The target is a helix-turn-helix domain-containing protein from Lactobacillales.

Target sequence: MESLQVQLPNDLREATKTMIGDALSEAIKDVQNKNSFPPYLNKGEASAYCGVSRGVFNAWLKKYDIPTIQIDGVSRFRRKALDEFMQQHEK

Starting antibody Fv: VH: EVKLLESGGGLVQPGGSQKLSCAASGFEFPFFTMSWVRQAPGKGLEWIGEIDIFSFEINYTPSLKDKFIISRDNAKNTLYLQMSKVRSEDTALYYCARQLQKRLEYWGQGTTLTVSS VL: DIVMTQAAFSNPVTLGTSASISCRSSKSLDALNGDTGLYWYLQKPGQSPQLLIYQASDRFSGVPDRFSSSGSGTDFTLRISRVEAEDVGVYYCAQHLDLPMTFGGGTKLEIK

Backbone model:
Amino acid sequence: MESLQVQLPNDLREATKTMIGDALSEAIKDVQNKNSFPPYLNKGEASAYCGVSRGVFNAWLKKYDIPTIQIDGVSRFRRKALDEFMQQHEK
Amino acid sequence: EVKLLESGGGLVQPGGSQKLSCAASGFEFPFFTMSWVRQAPGKGLEWIGEIDIFSFEINYTPSLKDKFIISRDNAKNTLYLQMSKVRSEDTALYYCARQLQKRLEYWGQGTTLTVSS
Amino acid sequence: DIVMTQAAFSNPVTLGTSASISCRSSKSLDALNGDTGLYWYLQKPGQSPQLLIYQASDRFSGVPDRFSSSGSGTDFTLRISRVEAEDVGVYYCAQHLDLPMTFGGGTKLEIK
């Protein structure tokens, strides 16, 4: 017990490296997922980003007040708004 | 059944502050834009502002922007209107409303703020 | 701000006849996506406002089909066929095309 205070076992160092590697890999994956879609999506991209069909996404737009950007008859969706919408439906 | 109940009105001195509440039930409150509208005695309707479904945008009638702060607490299903530096012309019945696609579908009964001299 | 203009009173109507209420906006309410940013609200005596019409022509849930609305651009009309005693109140047009949302001054419907 007392001798462990002055040295780090090789097993602890390797376990720490593994935990850091796993956390970094998870963070990179999260960044890559966000960067595969633009920050402002059209309706097709928005439905794909949410993992649902265009028909399901249209039903959501009729039922919930999801923020929609309208420019010259074109609809755009802020990706962050879709993230919050999905997060609020988590258990 | 969609229900909206405003509270927190009453008598306030000029220059004072007041916070109004709107308790929501019967619908998924976090997923609707909420609005405040007021009606001075014997007058028409005046839109105060709105707060969208995660407070991404909070919009106000420009002349009221410095006096009123709209906020929401989705965990409590409650909408708020914080008023400061109130004047006699702020005497009114204050309504909250549930908004969907720009329409104010359901309204509360209103709470009366009276600003006396 | 978009100004919405209504007459303060309609001509008094006989029960069972038709009424029309006009509304004019200072700017076109037609959106490029085909929507029209005009809404009608009714405030019955002693009650909160209630939605009647959205997007200039669509009736809200539970609104009788004797209420209809027409118009585009800057000129709009709410029509009430077969007026009933329960239709008494103040009718507001409103726009929510641009911020801030704005209401007309309201038109009071009276029964003879």
């Amino acid at each position: 017990m007392e001798s462990l205070q002055v040295q780090l076992p090789n097993d602890l160092r390797e376990a720490t490296k593994t935990m850091i590697g796993d956390a970094l890999s998870e963070a990179i994956k999260d960044v890559q997922n966000k960067n595969s879609f633009p920050p402002y999506l059209n309706k097709g991209e928005a439905s794909a980003y949410c993992g649902v069909s265009r028909g399901v996404f249209n039903a959501w737009l009729k039922k919930y007040d999801i923020p929609t950007i309208q420019i010259d008859g074109v609809s755009r969706f802020r990706r962050k708004a879709l993230d919050e919408f999905m997060q609020q439906h988590e258990k | 059944e969609v229900k909206l109940l405003e509270s927190g009105g009453g008598l306030v001195q000029p220059g004072g502050s007041q916070k109004l509440s709107c308790a929501a039930s019967g619908f998924e409150f976090p997923f609707f834009t909420m609005s405040w509208v007021r009606q001075a005695p014997g007058k028409g309707l005046e839109w105060i502002g709105e707060i969208d479904i995660f407070s991404f945008e909070i919009n106000y009638t420009p002349s009221l922007k410095d006096k009123f702060i709209i906020s929401r607490d989705n965990a409590k299903n409650t909408l708020y209107l914080q008023m400061s530096k109130v004047r006699s012309e702020d005497t009114a019945l204050y309504y909250c409303a549930r908004q969907l696609q720009k329409r104010l579908e359901y309204w509360g009964q209103g709470t009366t703020l009276t600003v006396s001299s | 701000d978009i100004v919405m203009t209504q007459a303060a009173f309609s001509n008094p109507v006989t029960l069972g006849t038709s009424a029309s209420i006009s509304c004019r906006s200072s700017k076109s309410l037609d959106a490029l996506n085909g929507d029209t940013g005009l809404y009608w609200y009714l405030q019955k005596p002693g009650q909160s406002p209630q939605l009647l019409i959205y997007q200039a022509s669509d009736r809200f849930s539970g609104v009788p089909d004797r209420f209809s609305s027409s118009g585009s651009g800057t000129d709009f009309t709410l029509r009430i066929s077969r007026v009933e005693a329960e239709d008494v109140g103040v009718y507001y047009c409103a726009q929510h095309l641009d911020l801030p949302m704005t209401f007309g001054g309201g038109t009071k419907l009276e029964i003879k």

Nothing here has been tested at the bench: the structures and all effects on binding are computed predictions.

The first variant carries VH Q101R in CDR-H3 (each chain is numbered sequentially). The starting design, which serves as the template until a variant improves on it, cannot be placed reliably on the target, so VH Q101 has no assignable partners. The variant scores below the template. It also lacks a dependable pose, leaving the cost of the longer, positive side chain unexplained.

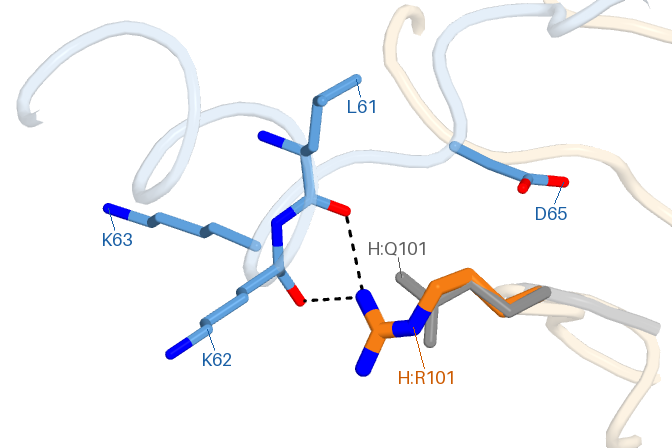
VH Q101R with target L61, K62, K63 and D65, showing the old side chain in gray, the new one in orange and target residues in blue. In every panel, a dashed line is a polar contact in that particular model; the text follows the consensus of the predictions, so the two can differ.

VH T33R in CDR-H1 is paired with VL L32I in CDR-L1; neither original residue has defined contacts. The result is a predicted loss. The complex remains unresolved, and the added bulk and charge of arginine cannot be separated from the altered branching of isoleucine.

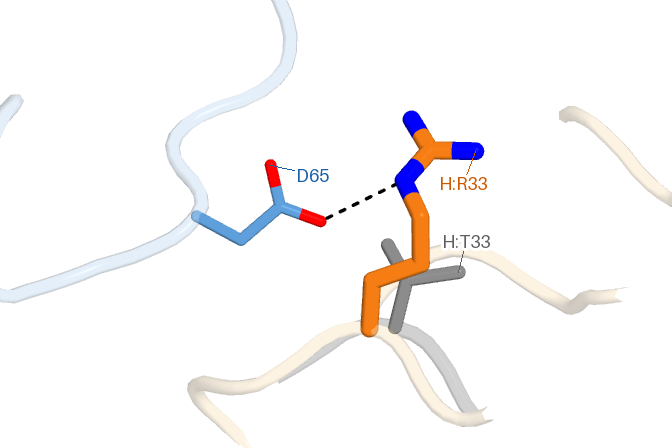
VH T33R, shown with target D65.

VH F31Y, VH F32H and VL N33V make two CDR-H1 rings more polar and replace a CDR-L1 amide with a hydrophobic group, all at positions with no known partners. This variant comes out behind in the prediction. Its placement is uncertain too, and no single substitution can be blamed.

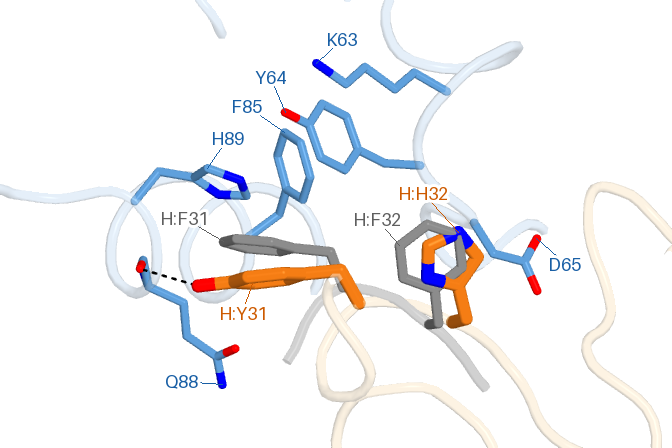
VH F31Y and F32H with target K63, Y64, D65, F85, Q88 and H89.

VL N33D gives the same unplaced asparagine a negative charge with little change in shape. The variant is expected to be a weaker binder, and no trustworthy structure is available to suggest why.

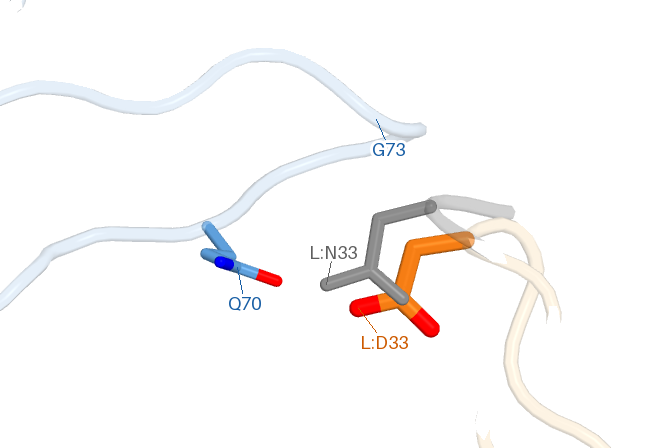
VL N33D with target Q70 and G73.

In CDR-H3, VH L100M exchanges a branched side chain, its contacts undefined, for a more flexible one that is still hydrophobic. It scores below the template. No clear binding mode emerges, and the starting design is retained.

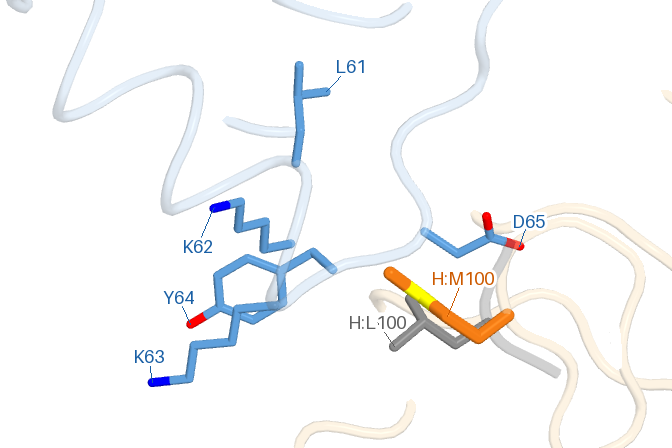
VH L100M alongside target residues L61 to D65.

VH I53A trims a CDR-H2 isoleucine, likewise without assigned partners, to a methyl group. The variant comes out ahead in the prediction and becomes the template. The Fv now adopts a well-defined pose, with VH A53 resting against P67 in a target loop. Isoleucine was probably too bulky to allow this close approach.

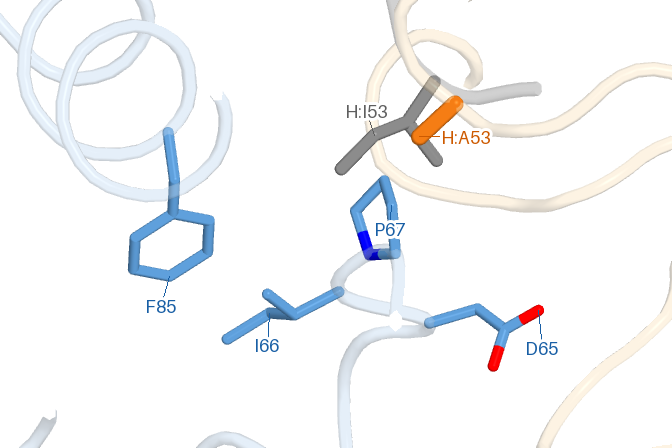
VH I53A with target D65, I66, P67 and F85.

VH A53S adds a hydroxyl to the alanine lying against target P67. Predicted binding is essentially unchanged, and alanine stays. Serine keeps the proline contact and forms a hydrogen bond to the backbone of target D65. Small size seems to be what matters here; the new bond may only repay the cost of removing water from the hydroxyl.

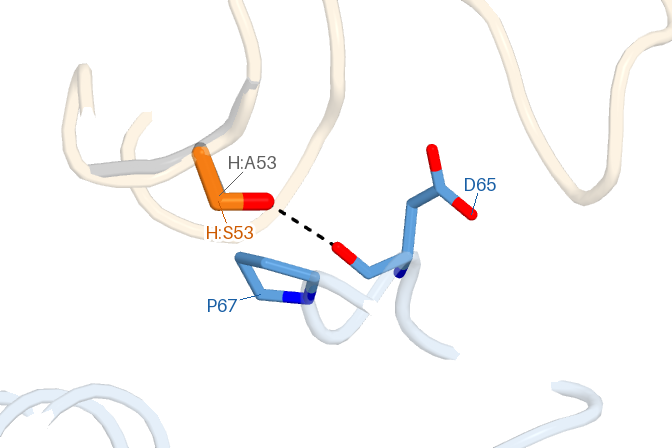
VH A53S with target D65 and P67.

VH F31Y is next made alone. In the template, this phenylalanine sits among target Y64, F85, Q88 and H89, while its backbone hydrogen-bonds to that of target D65. The substitution brings a predicted loss, and the pose becomes uncertain. The site may have no room or suitable partner for a hydroxyl at the tip of the ring.

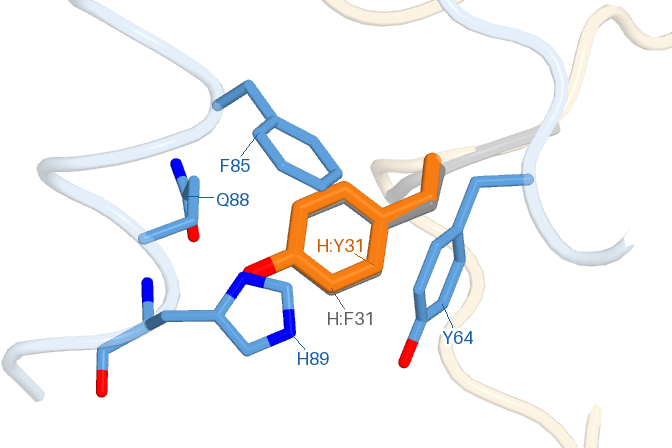
VH F31Y with target Y64, F85, Q88 and H89.

VH F32Y makes the same chemical change one position along, where phenylalanine touches target Y64. This variant is expected to be a stronger binder and is adopted as the template. Tyrosine preserves that contact, leans against target K63 and hydrogen-bonds to its backbone. Unlike at VH 31, the hydroxyl apparently finds a partner, plausibly an exposed carbonyl at the end of a target helix.

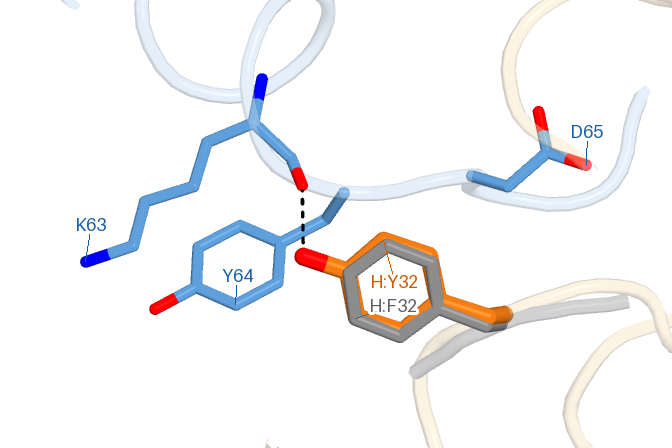
VH F32Y with target K63, Y64 and D65.

VH E57K reverses the charge of a CDR-H2 glutamate that forms a salt bridge with target R78. The variant scores below the template. Lysine finds no lasting partner, and the neighbouring VH F56 loses contact with target P67. Repulsion from the arginine, perhaps shifting CDR-H2, is a likely cause.

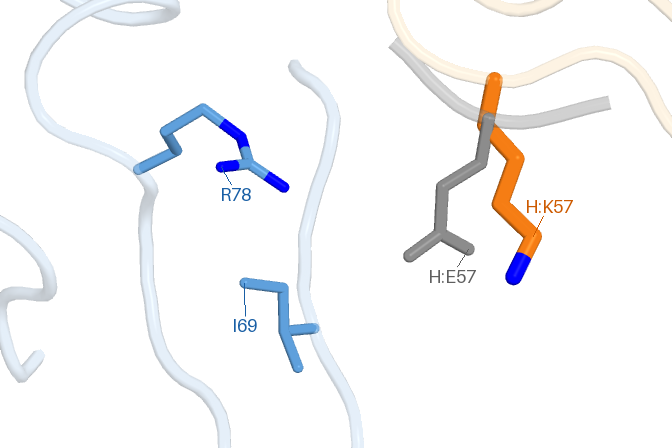
VH E57K with target I69 and R78.

VH Y32I puts a branched aliphatic residue in place of the tyrosine that contacts target K63 and Y64 and bonds to the K63 backbone. A large predicted loss follows, and the Fv no longer docks convincingly. Isoleucine offers neither a flat ring nor a hydroxyl, and probably cannot reach as far across this surface.

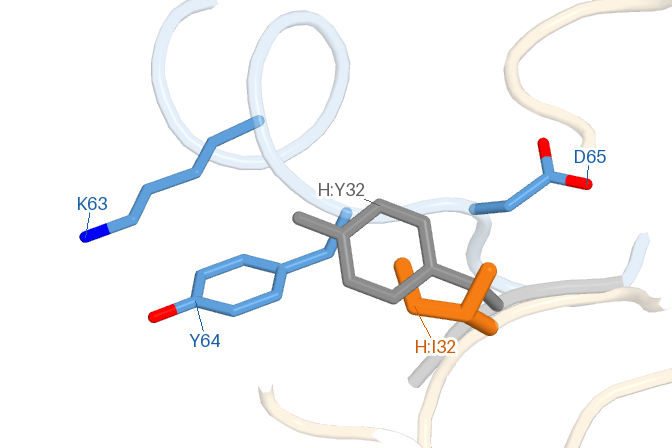
VH Y32I laid onto the template's pose, with target K63, Y64 and D65.

VH L100Q introduces an amide where leucine lies along target K63, Y64 and D65. The variant comes out far behind in the prediction, with no settled pose. Although two of these neighbours are charged, leucine presumably covers their nonpolar portions and the tyrosine ring, a poor setting for a polar group. The earlier methionine result hints that shape also matters, though that template had no defined pose.

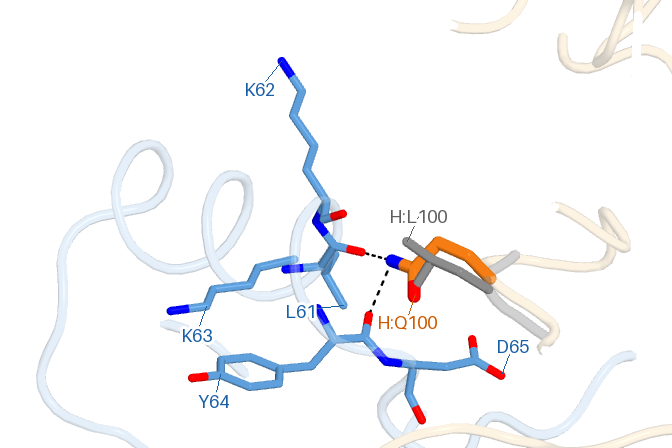
VH L100Q alongside target residues L61 to D65.

VH Q101R and VL N33D are now combined. VH Q101 hydrogen-bonds to the backbone of target L61 and, through its own backbone, to target D65; VL N33 only grazes target G73. The pair yields a predicted gain, and both are carried forward. Arginine retains those bonds and also reaches target K62, contacting it and bonding to its backbone. VL D33 still just brushes target G73, while VH F56 slips off target P67. The contacts point to the long, donor-rich arginine, but neither substitution is isolated on this template. Each was unfavorable alone in the starting design, so their benefit may depend on an established pose or on each other.

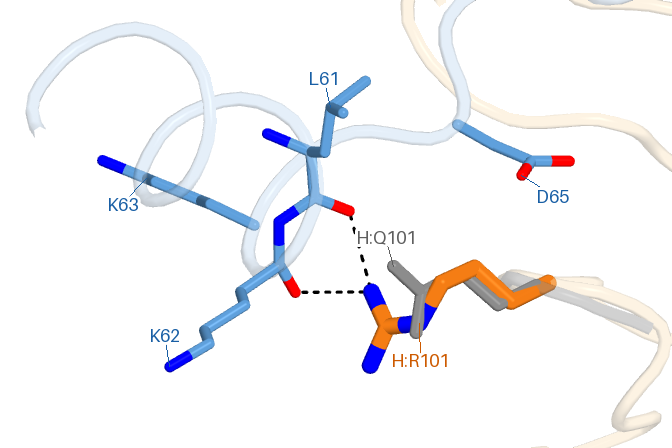
VH Q101R with target L61, K62, K63 and D65.

The next variant places large aromatic residues in three loops: VH F56W, VH R101Y and VL L32F. In the template, VH F56 lies against target R78, K80 and A81, VH R101 engages target L61, K62 and D65, and VL L32 meets target D72 and G73. The variant is expected to be a much weaker binder and cannot be positioned reliably. Crowding or removal of the arginine's hydrogen bonds could be responsible, but the individual effects are unknown.

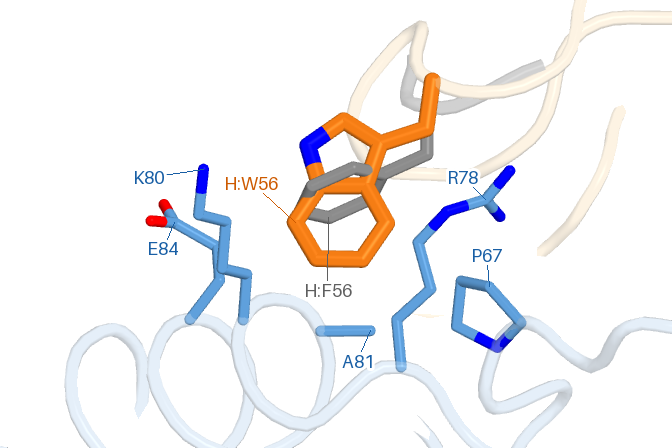
VH F56W laid onto the template's pose, with target P67, R78, K80, A81 and E84.

VH E57L replaces the glutamate paired with target R78 by an uncharged side chain. It scores about level with the template, which keeps glutamate. Leucine makes no persistent contact, although VH F54 gains one with target A81. The salt bridge thus appears dispensable or easily offset, suggesting that lysine fared poorly here mainly because of its positive charge.

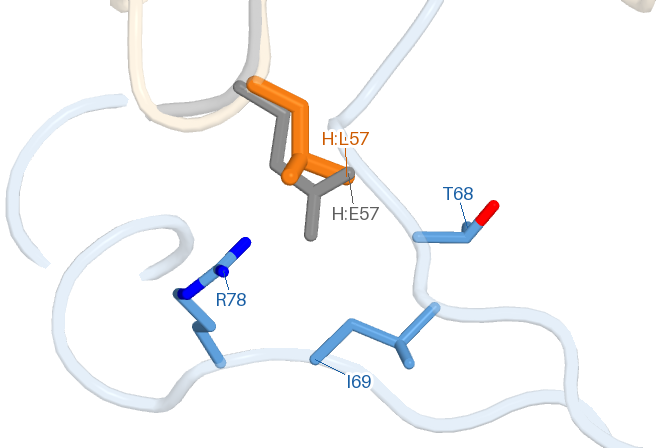
VH E57L with target T68, I69 and R78.

VH A53Y installs a phenol ring where a methyl group meets target P67. The variant scores far below the template and loses its defined pose. Together with the isoleucine, alanine and serine results, this suggests a tight space that admits only small residues.

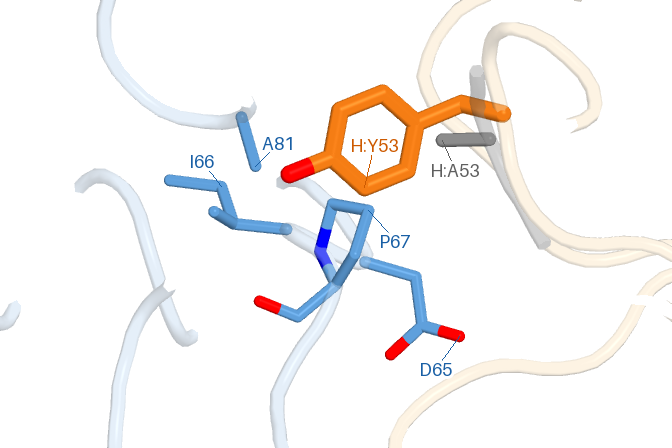
VH A53Y laid onto the template's pose, with target D65, I66, P67 and A81.

VH T33S is combined with VL A31G and VL G37F. The threonine hydrogen-bonds to target D65, whereas neither CDR-L1 residue consistently touches the target. This variant comes out ahead in the prediction and becomes the template. VH S33 keeps the hydrogen bond, VL G31 skims target D72 and G73, and VL F37 settles against target Q70 and G73. Elsewhere, VH F56 regains target P67 and VH K102 meets target Q70. VH R101 leaves target K62 and bonds to the backbone of target Y64, a residue that VH Y32 no longer touches. The new phenylalanine may fill a gap beside the target's strand and loop, but the gain cannot be assigned to one substitution.

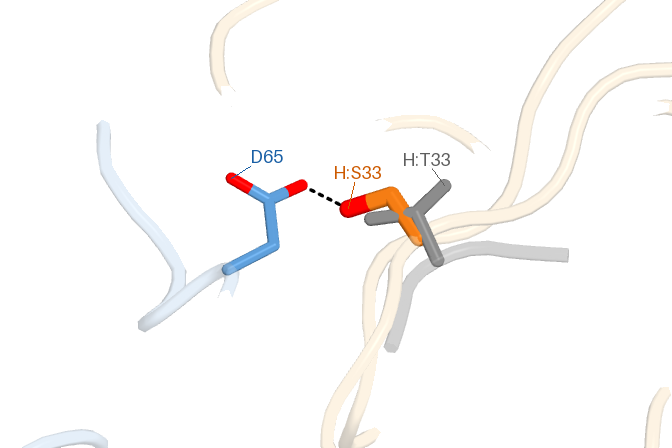
VH T33S, shown with target D65.

This last variant is the best overall and is expected to be a much stronger binder than the starting design, with a confidently modelled interface. It carries VH F32Y, T33S, I53A and Q101R, together with VL A31G, N33D and G37F.

Final design: VH: EVKLLESGGGLVQPGGSQKLSCAASGFEFPFYSMSWVRQAPGKGLEWIGEIDAFSFEINYTPSLKDKFIISRDNAKNTLYLQMSKVRSEDTALYYCARQLRKRLEYWGQGTTLTVSS VL: DIVMTQAAFSNPVTLGTSASISCRSSKSLDGLDGDTFLYWYLQKPGQSPQLLIYQASDRFSGVPDRFSSSGSGTDFTLRISRVEAEDVGVYYCAQHLDLPMTFGGGTKLEIK

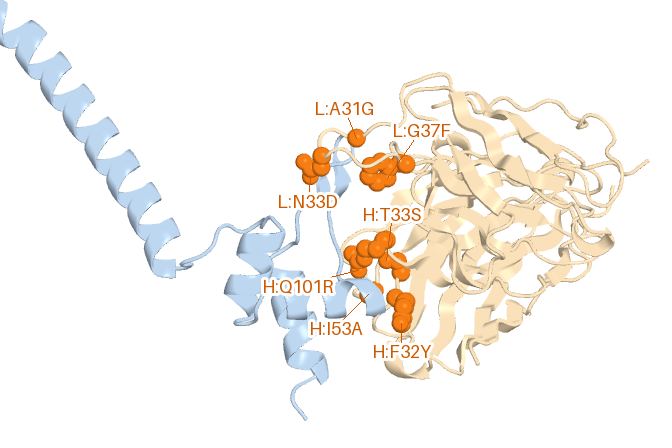
The whole final complex, with the target in pale blue, the binder in pale orange and side chains that differ from the start as orange spheres.

The predictions favor a binder that fits closely around the target's Y64 to P67 loop and the adjoining helices. This calls for a small residue, alanine or serine, at VH 53 against target P67. Around it, phenylalanines at VH 31, 54 and 56 cover the loop and the target helix running from K80 to H89, while leucine at VH 100 lies on target Y64 and D65. The favored polar residues largely address the target's backbone and its D65: tyrosine at VH 32, a small hydroxyl residue at VH 33, and arginine at VH 101, which forms a salt bridge with that aspartate in the final model. VL L32 and F37 extend the interface over target Q70, D72 and G73, although their separate contributions are untested.

The predictions disfavor bulk at VH 53, a ring hydroxyl at VH 31, an aliphatic replacement at VH 32, a polar residue at VH 100, and simultaneous large aromatic substitutions at VH 56, VH 101 and VL 32. At VH 57, facing target R78, they accept glutamate or leucine but argue against a positive charge.